# Minibinder changes against a Pyrobaculum PaREP1 domain containing protein

Target sequence: MFLVLVKSDSRELVKRLGRMVDGLELLEGVFLVWAPRDKVAKAVDAVKRNVIRRWEEEGRGPMFEVAVVELGEAQYKEVRPLAKAVVEKMAEALLEEMERLHEKMRSGDRKVLGWYRDVAARYQRLVDISLALDIEPSIMGRLRDKWKEVSLEAGRLR

Starting minibinder sequence: NFLDIYFDFFFESLRFFDFFYLDDDFDDFFDDDDDDDDFEEAKERFLARLIRIFRRLLEKRRRQ

Predicted complex (target, then binder):
């Protein structure tokens, strides 16, 4: 498990690296990462090469510096309260999004199916994080129940 | 209890995947402005995560 610390004036590059390593952003530019070391190293190298290419082609570009710090079990235990706070906030935001989506579906708006797909992906990511970090959101049962309601409405709109 | 919610998620995600990514009848409801390459990447990402989730669930179940 790793902390990936990113210093950049490009928010796009920070988010790109976070997606490439499938990391949880604990603080701005600070990711908790559970991918293998070589995947993390390859992702960092890929972004660095992109930055170098921009500098070579344009004579200017973004600042991009990265530190990768390996966490043992003891270090993860100290970081875990921050990860738990982020996971709980993600779960609460996801439930609110499910509630809004459900209300829009009940109004008969068929143009919400792209939104339904986006929420499904967010729910999948929350479950993936929960299992990887051994962190169960307090409202996981409410998420399950609400998602069943949303999915029933999606089927009715077909 | 602990794992039941997560197994429910896995089976609901299989139904969702079939619904959105494999069922040709629903392609007409997607926004035309979406990039087709982004659709295939989203499909592969969703499936890869789903497989990883299921593998972890089976491992946790076997330890009980």
């Amino acid at each position: 498990m790793f902390l990936v610390l990113v210093k950049s004036d490009s928010r796009e590059l920070v988010k790109r690296l976070g997606r490439m390593v499938d990391g949880l952003e604990l603080l701005e530019g600070v990711f908790l990462v559970w991918a293998p070391r070589d995947k993390v190293a390859k992702a960092v190298d890929a972004v660095k090469r992109n930055v170098i290419r921009r500098w070579e082609e344009e004579g200017r570009g973004p600042m991009f510096e990265v530190a990768v710090v390996e966490l043992g079990e003891a270090q993860y235990k100290e970081v875990r309260p921050l990860a738990k706070a982020v996971v709980e906030k993600m779960a609460e935001a996801l439930l609110e999004e499910m509630e809004r989506l459900h209300e829009k579906m009940r109004s008969g708006d068929r143009k919400v199916l792209g939104w339904y797909r986006d929420v499904a992906a967010r729910y999948q990511r929350l479950v993936d994080i929960s299992l990887a970090l051994d962190i169960e959101p307090s409202i996981m049962g409410r998420l399950r129940d609400k998602w069943k309601e949303v999915s029933l409405e999606a089927g009715r709109l077909r | 209890n602990f794992l039941d919610i997560y197994f429910d998620f896995f089976f609901e995600s299989l139904r969702f995947f079939d619904f959105f990514y494999l069922d040709d009848d629903f392609d007409d409801f997607f926004d035309d402005d979406d990039d087709d390459d982004d659709f295939e990447e989203a499909k592969e990402r969703f499936l890869a995560r789903l497989i990883r989730i299921f593998r972890r669930l089976l491992e946790k179940r076997r330890r009980q």

All structures here are computed models, and every binding outcome is a prediction drawn from them, not a measurement.

## Mutant 1: F9->I

Binder F9, in helix 1, lies against target Y123, Q124 and V127. The model says F9->I probably binds much more strongly, and it becomes the running best. I9 keeps Y123 but trades the others for target M140 and R144, suggesting that a compact, branched side chain fits better between these target helices.

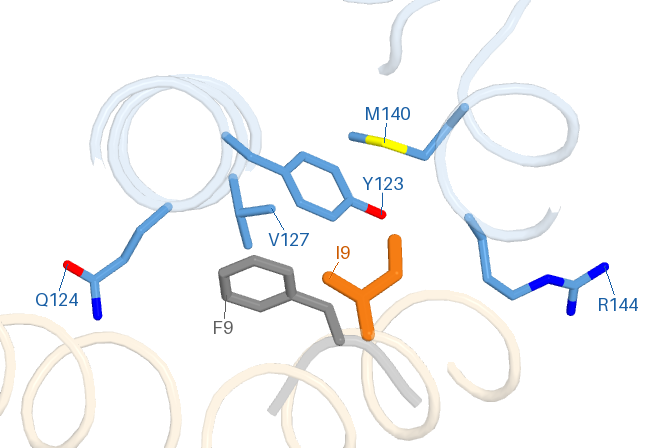
F9->I near target Y123, Q124, V127, M140 and R144, with the old side chain gray, the new one orange and target residues blue. The close-ups each come from a single predicted structure, whose polar contacts are dashed; the description keeps to bonds found in a majority of the models.

## Mutant 2: F29->A

Binder F29, in helix 2, rests on target R110. The predicted effect of F29->A on complex formation is negligible, and F29 stays. Alanine only grazes target L113, so the ring seems to contribute little.

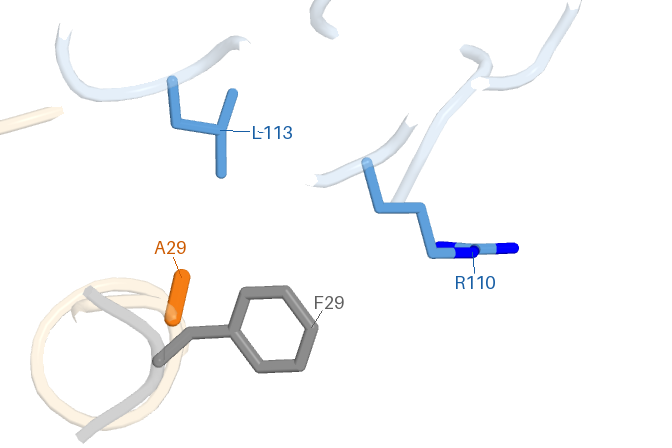
F29->A with target R110 and L113.

## Mutant 3: D23->L

Binder D23, in a loop, forms a salt bridge with target R158. D23->L is expected to bind about as well as the running best and is not kept. Leucine hardly reaches R158, so this bridge, perhaps weakened by exposure to water, appears dispensable.

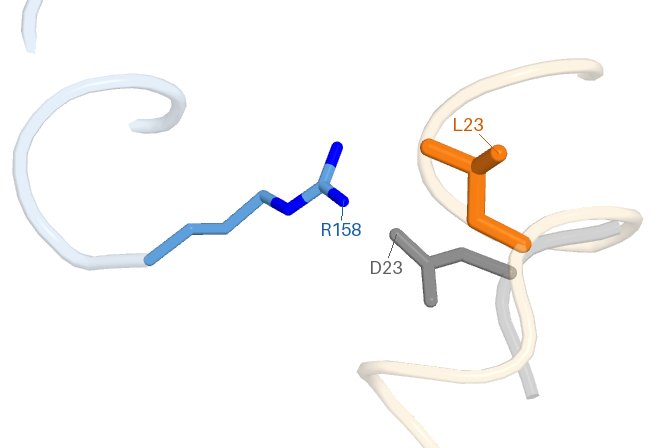
D23->L beside target R158.

## Mutant 4: F20->D

Binder F20, in helix 1, contacts target L113 and R117. F20->D is predicted to bind far less strongly and is dropped. No reliable complex emerges. Aspartate probably cannot replace a ring that covers leucine and the nonpolar stem of arginine.

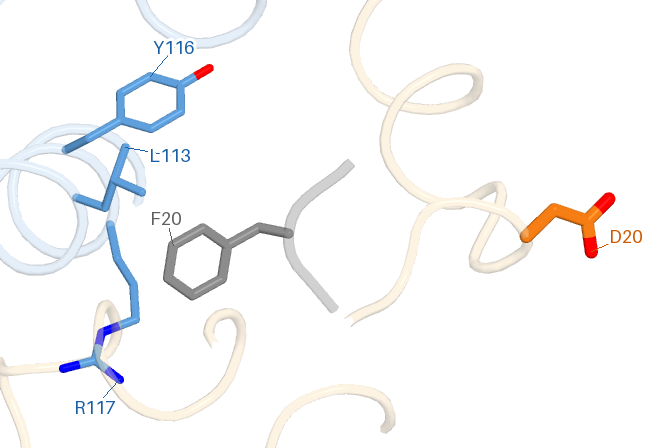
F20->D, overlaid on the earlier pose, with target L113, Y116 and R117.

## Mutant 5: Y6->W

Binder Y6, in helix 1, sits among target V127, S130, L131, E136 and M140, hydrogen bonding to S130. The computed consequence of Y6->W is a large loss, so Y6 stays. The binder's placement becomes uncertain. Tryptophan lacks the hydroxyl and may be too wide for this site.

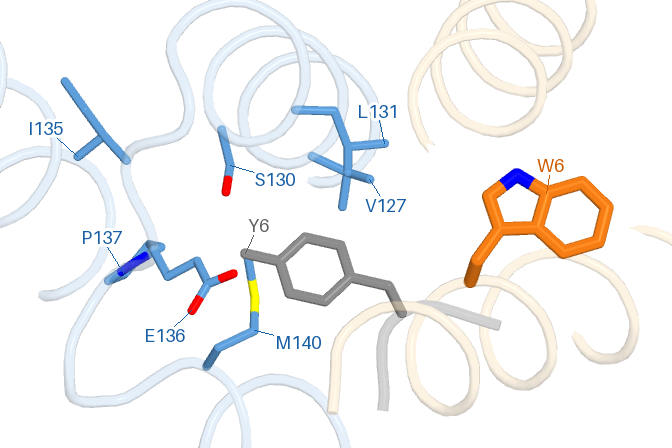
Y6->W, overlaid on the earlier pose, among target V127, S130, L131, E136 and M140.

## Mutant 6: L50->F

Binder L50, in helix 3, just brushes target Q124. By prediction, L50->F should bind far less tightly than the running best, and it is discarded. No dependable pose results. The slight original contact does not explain this, though a ring might disturb the binder's own packing.

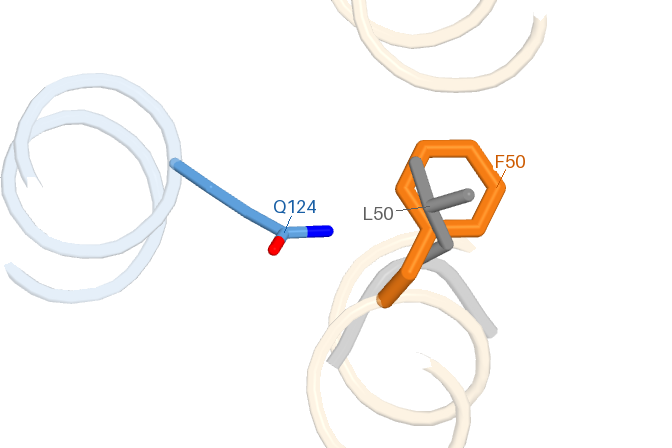
L50->F near target Q124.

## Mutant 7: F20->H, Y21->I, L50->I

Binder F20 contacts target L113 and R117, binder Y21 also touches R117, and binder L50 skims target Q124. In the model, this mutant probably binds much less strongly, and none of it is kept. Its position on the target is unresolved. Polar histidine may cover L113 poorly, but the changes cannot be judged separately.

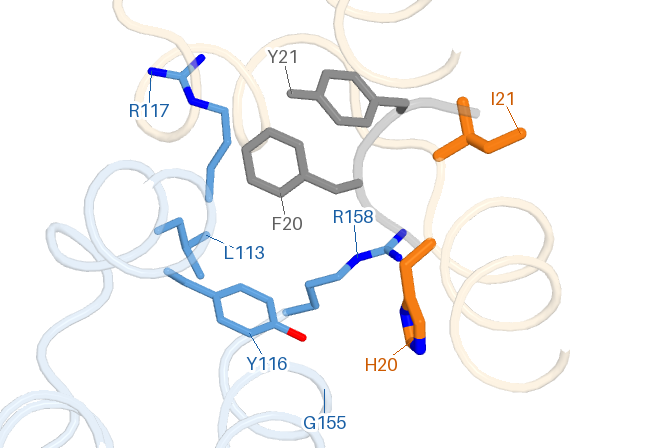
F20->H and Y21->I, overlaid on the earlier pose, near target L113, Y116 and R117.

## Mutant 8: F20->Y, R52->K, I53->L

Binder F20 covers target L113 and R117. In helix 3, binder R52 pairs with target D22 and D128, and binder I53 meets target Q124, V127 and D128. The predicted result is a large loss, leaving the running best unchanged.

Y20 moves from L113 to target Y116 and R158, with a backbone hydrogen bond involving R117. K52 preserves its salt bridges, while L53 contacts target V127 and L131. Either shift in packing could be responsible.

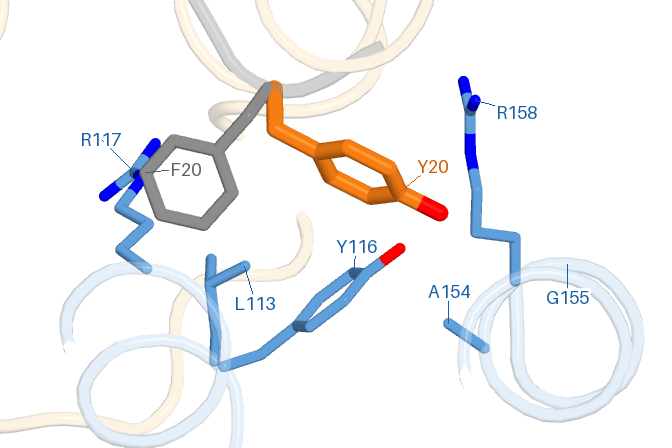
F20->Y with target L113, Y116, R117 and R158.

## Mutant 9: I5->V

Binder I5, in helix 1, leans on target R144. I5->V is expected to match the running best, which keeps I5. Valine touches target M140 and R144, so either branched side chain seems adequate.

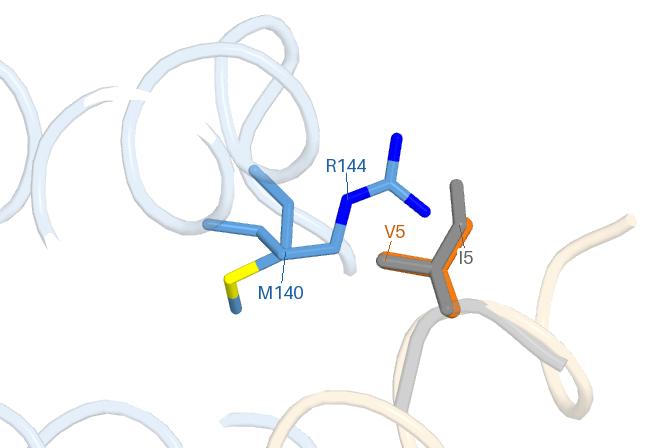
I5->V beside target M140 and R144.

## Mutant 10: K60->N

Binder K60, late in helix 3, lies along target L131 and forms a salt bridge with D134. K60->N is predicted to bind much more weakly and is set aside. The complex cannot be modelled reliably. Short, neutral asparagine likely supplies neither lysine's nonpolar reach nor its charge pairing.

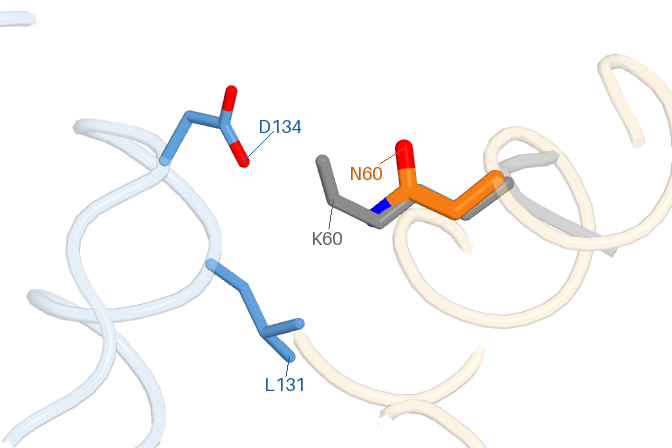
K60->N with target L131 and D134.

## Mutant 11: F46->A

Binder F46, in helix 3, covers target A120, A121 and Q124, with a backbone hydrogen bond involving Q124. For F46->A, the computed effect on complex formation is a loss, so F46 remains. Alanine scarcely meets Q124. The small target alanines probably leave a surface that takes a large side chain to cover.

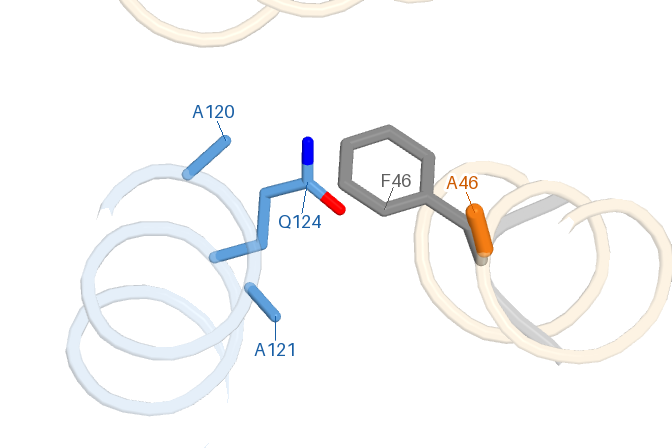
F46->A with target A120, A121 and Q124.

## Mutant 12: F20->E, F46->Q, R49->Y

Binder F20 and F46 cover the target around L113 and A120, respectively. Binder R49 forms salt bridges with target D22 and D128 and lies against Q124 and R125. This mutant is expected to bind far less tightly than the running best and is dropped. No convincing pose appears. Lost nonpolar cover and lost charge pairing could both contribute.

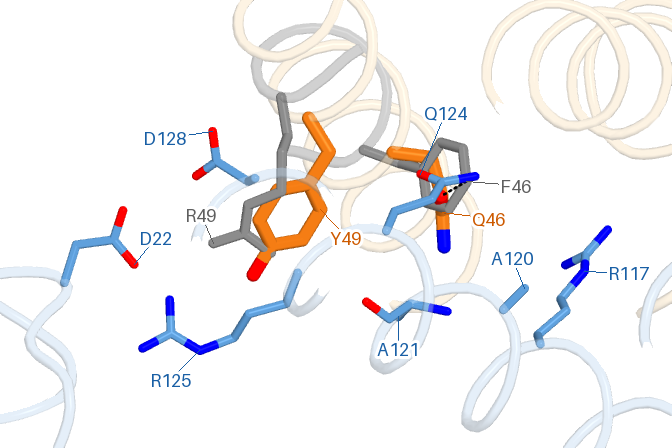
R49->Y and F46->Q near target D22, A120, A121, Q124, R125 and D128.

## Mutant 13: F16->R

Binder F16, in helix 1, nestles against target Y116, R117 and A120. The model indicates that F16->R probably binds less strongly, and F16 stays. Arginine turns toward target S151 and hydrogen bonds to its backbone, which apparently does not make up for the ring's packing.

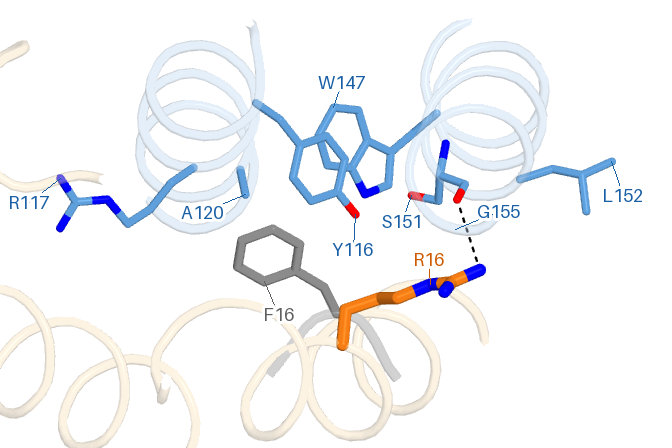
F16->R with target Y116, R117, A120 and S151.

## Mutant 14: F19->Q, D27->R

Binder F19, in helix 1, touches target Y116, A154, G155 and R158, while binder D27, in helix 2, has no lasting target contact. The predicted consequence is a gain, and this mutant becomes the running best.

Q19 only skims R158, and R27 makes no steady contact. Elsewhere, binder F20 gains target Y116, binder D34 pairs with target R117, and binder L50 settles against target Q124. The benefit may be indirect and cannot be assigned to either change.

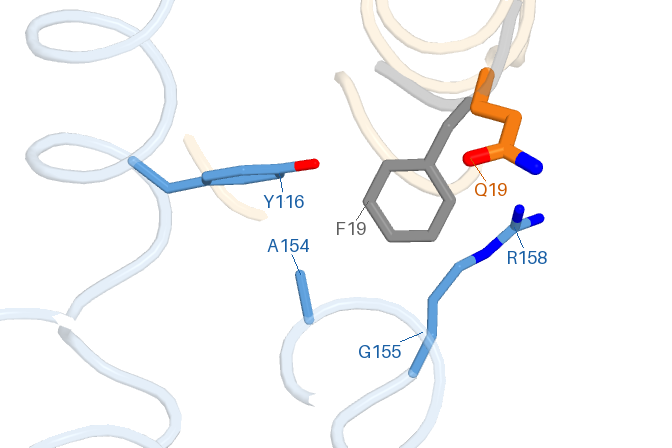
F19->Q with target Y116, A154, G155 and R158.

## Mutant 15: S13->L

Binder S13, in helix 1, makes no consistent contact with the target. By prediction, S13->L should bind more tightly than the running best, which it replaces. Leucine reaches target Y123 and Q124, plausibly filling space that serine leaves empty. Binder F16 also gains target W147, and binder Q19 hydrogen bonds to target Y116.

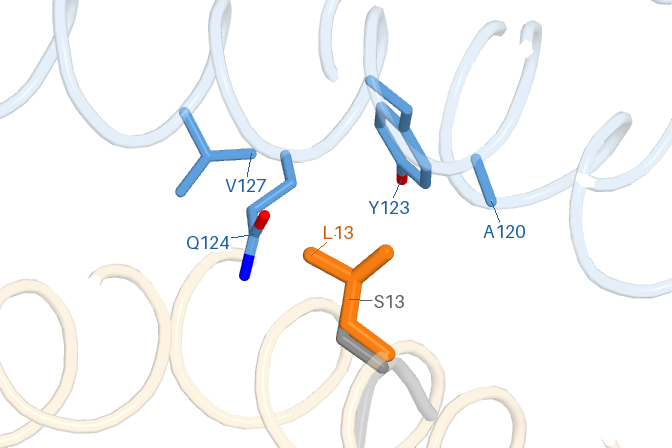
S13->L near target A120, Y123, Q124 and V127.

## Mutant 16: D8->T, D32->R, R56->Y

Binder D8 forms salt bridges with target R144 and K148. Binder D32, in a loop, hydrogen bonds to the target backbone at V112, L113 and G114. Binder R56 pairs with target D128 and touches L131 and A132. This mutant is predicted to bind far less strongly and is not kept. It has no well-defined pose. Each change removes or reverses a charge that suits its site, so any could be responsible.

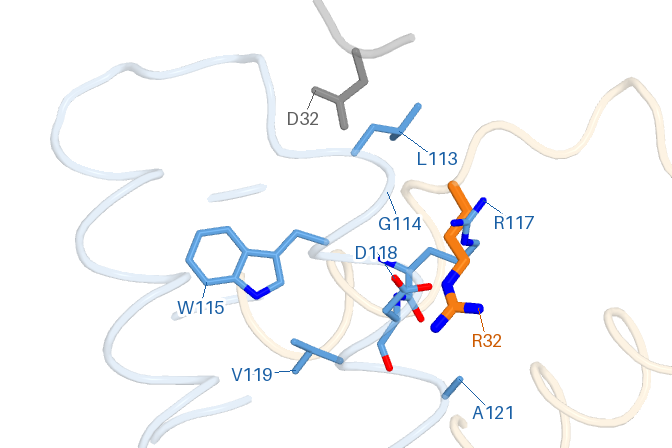
D32->R, overlaid on the earlier pose, near target L113, G114 and R117.

## Mutant 17: D24->P

Binder D24 sits in a loop, without steady target contact. D24->P makes essentially no computed difference to complex formation, and D24 stays. Proline also stays clear of the target, and the loop seems to tolerate its rigidity.

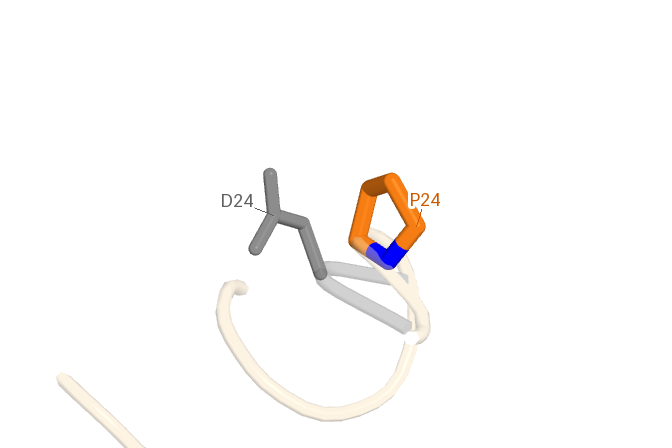
D24->P, with no target residue close enough to draw.

## Mutant 18: L13->F, D34->F, A42->S

Binder L13 contacts target Y123 and Q124. Binder D34, in a loop, now only grazes target L113 and R117, and binder A42, in helix 3, has no persistent contact. The mutant is expected to bind more tightly than the running best and takes its place.

F13 adds target V127, F34 lies against target L113, G114 and R117, and S42 touches R117. Binder D38 also gains a salt bridge to R117. Broader nonpolar cover may explain the gain, though no change is tested alone.

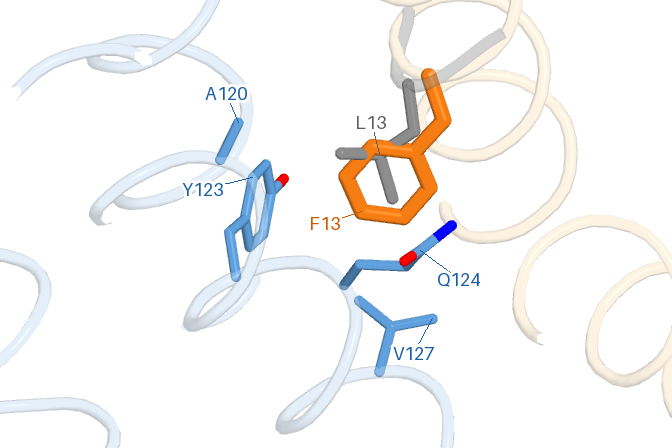
L13->F with target A120, Y123, Q124 and V127.

## The final design

Mutant 18 is the overall best, carrying F9->I, S13->F, F19->Q, D27->R, D34->F and A42->S. Its modelled interface is confident, and it is predicted to bind far more strongly than the start.

Final sequence: NFLDIYFDIFFEFLRFFDQFYLDDDFRDFFDDDFDDDDFEESKERFLARLIRIFRRLLEKRRRQ

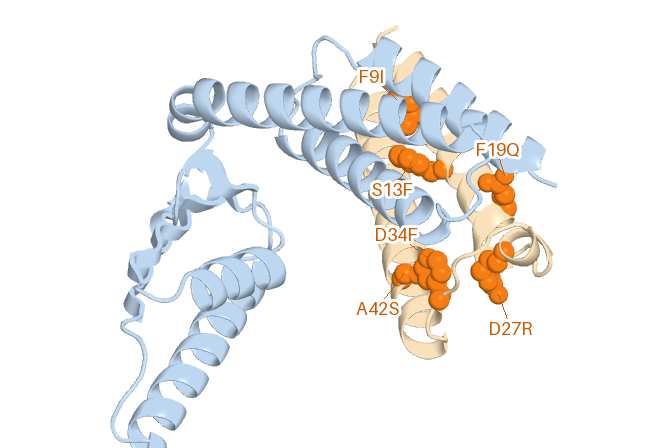
The final complex, with the target pale blue, the binder pale orange and side chains that differ from the start as orange spheres.

## What this target wants

The predictions favor nonpolar cover along the target helix running from L113 to L131. On the binder, that means phenylalanine at 16, 20 and 46, leucine or phenylalanine at 13, and possibly a ring at 34. Toward target M140, they favor isoleucine over phenylalanine at binder position 9, and tyrosine at 6, where it can hydrogen bond to target S130.

Complementary charges border this surface. Binder K60, facing target D134, has the clearest support. Binder D8, facing target R144 and K148, and binder R49, R52 and R56, around target D22 and D128, look useful but are never changed alone. The same holds for binder D32, which holds the target backbone.

Binder positions 5, 23, 24 and 29 tolerate the changes tried. The predictions argue against extra bulk at 6 or 50, polar groups at 20, arginine at 16, and shortening the side chains at 46 or 60.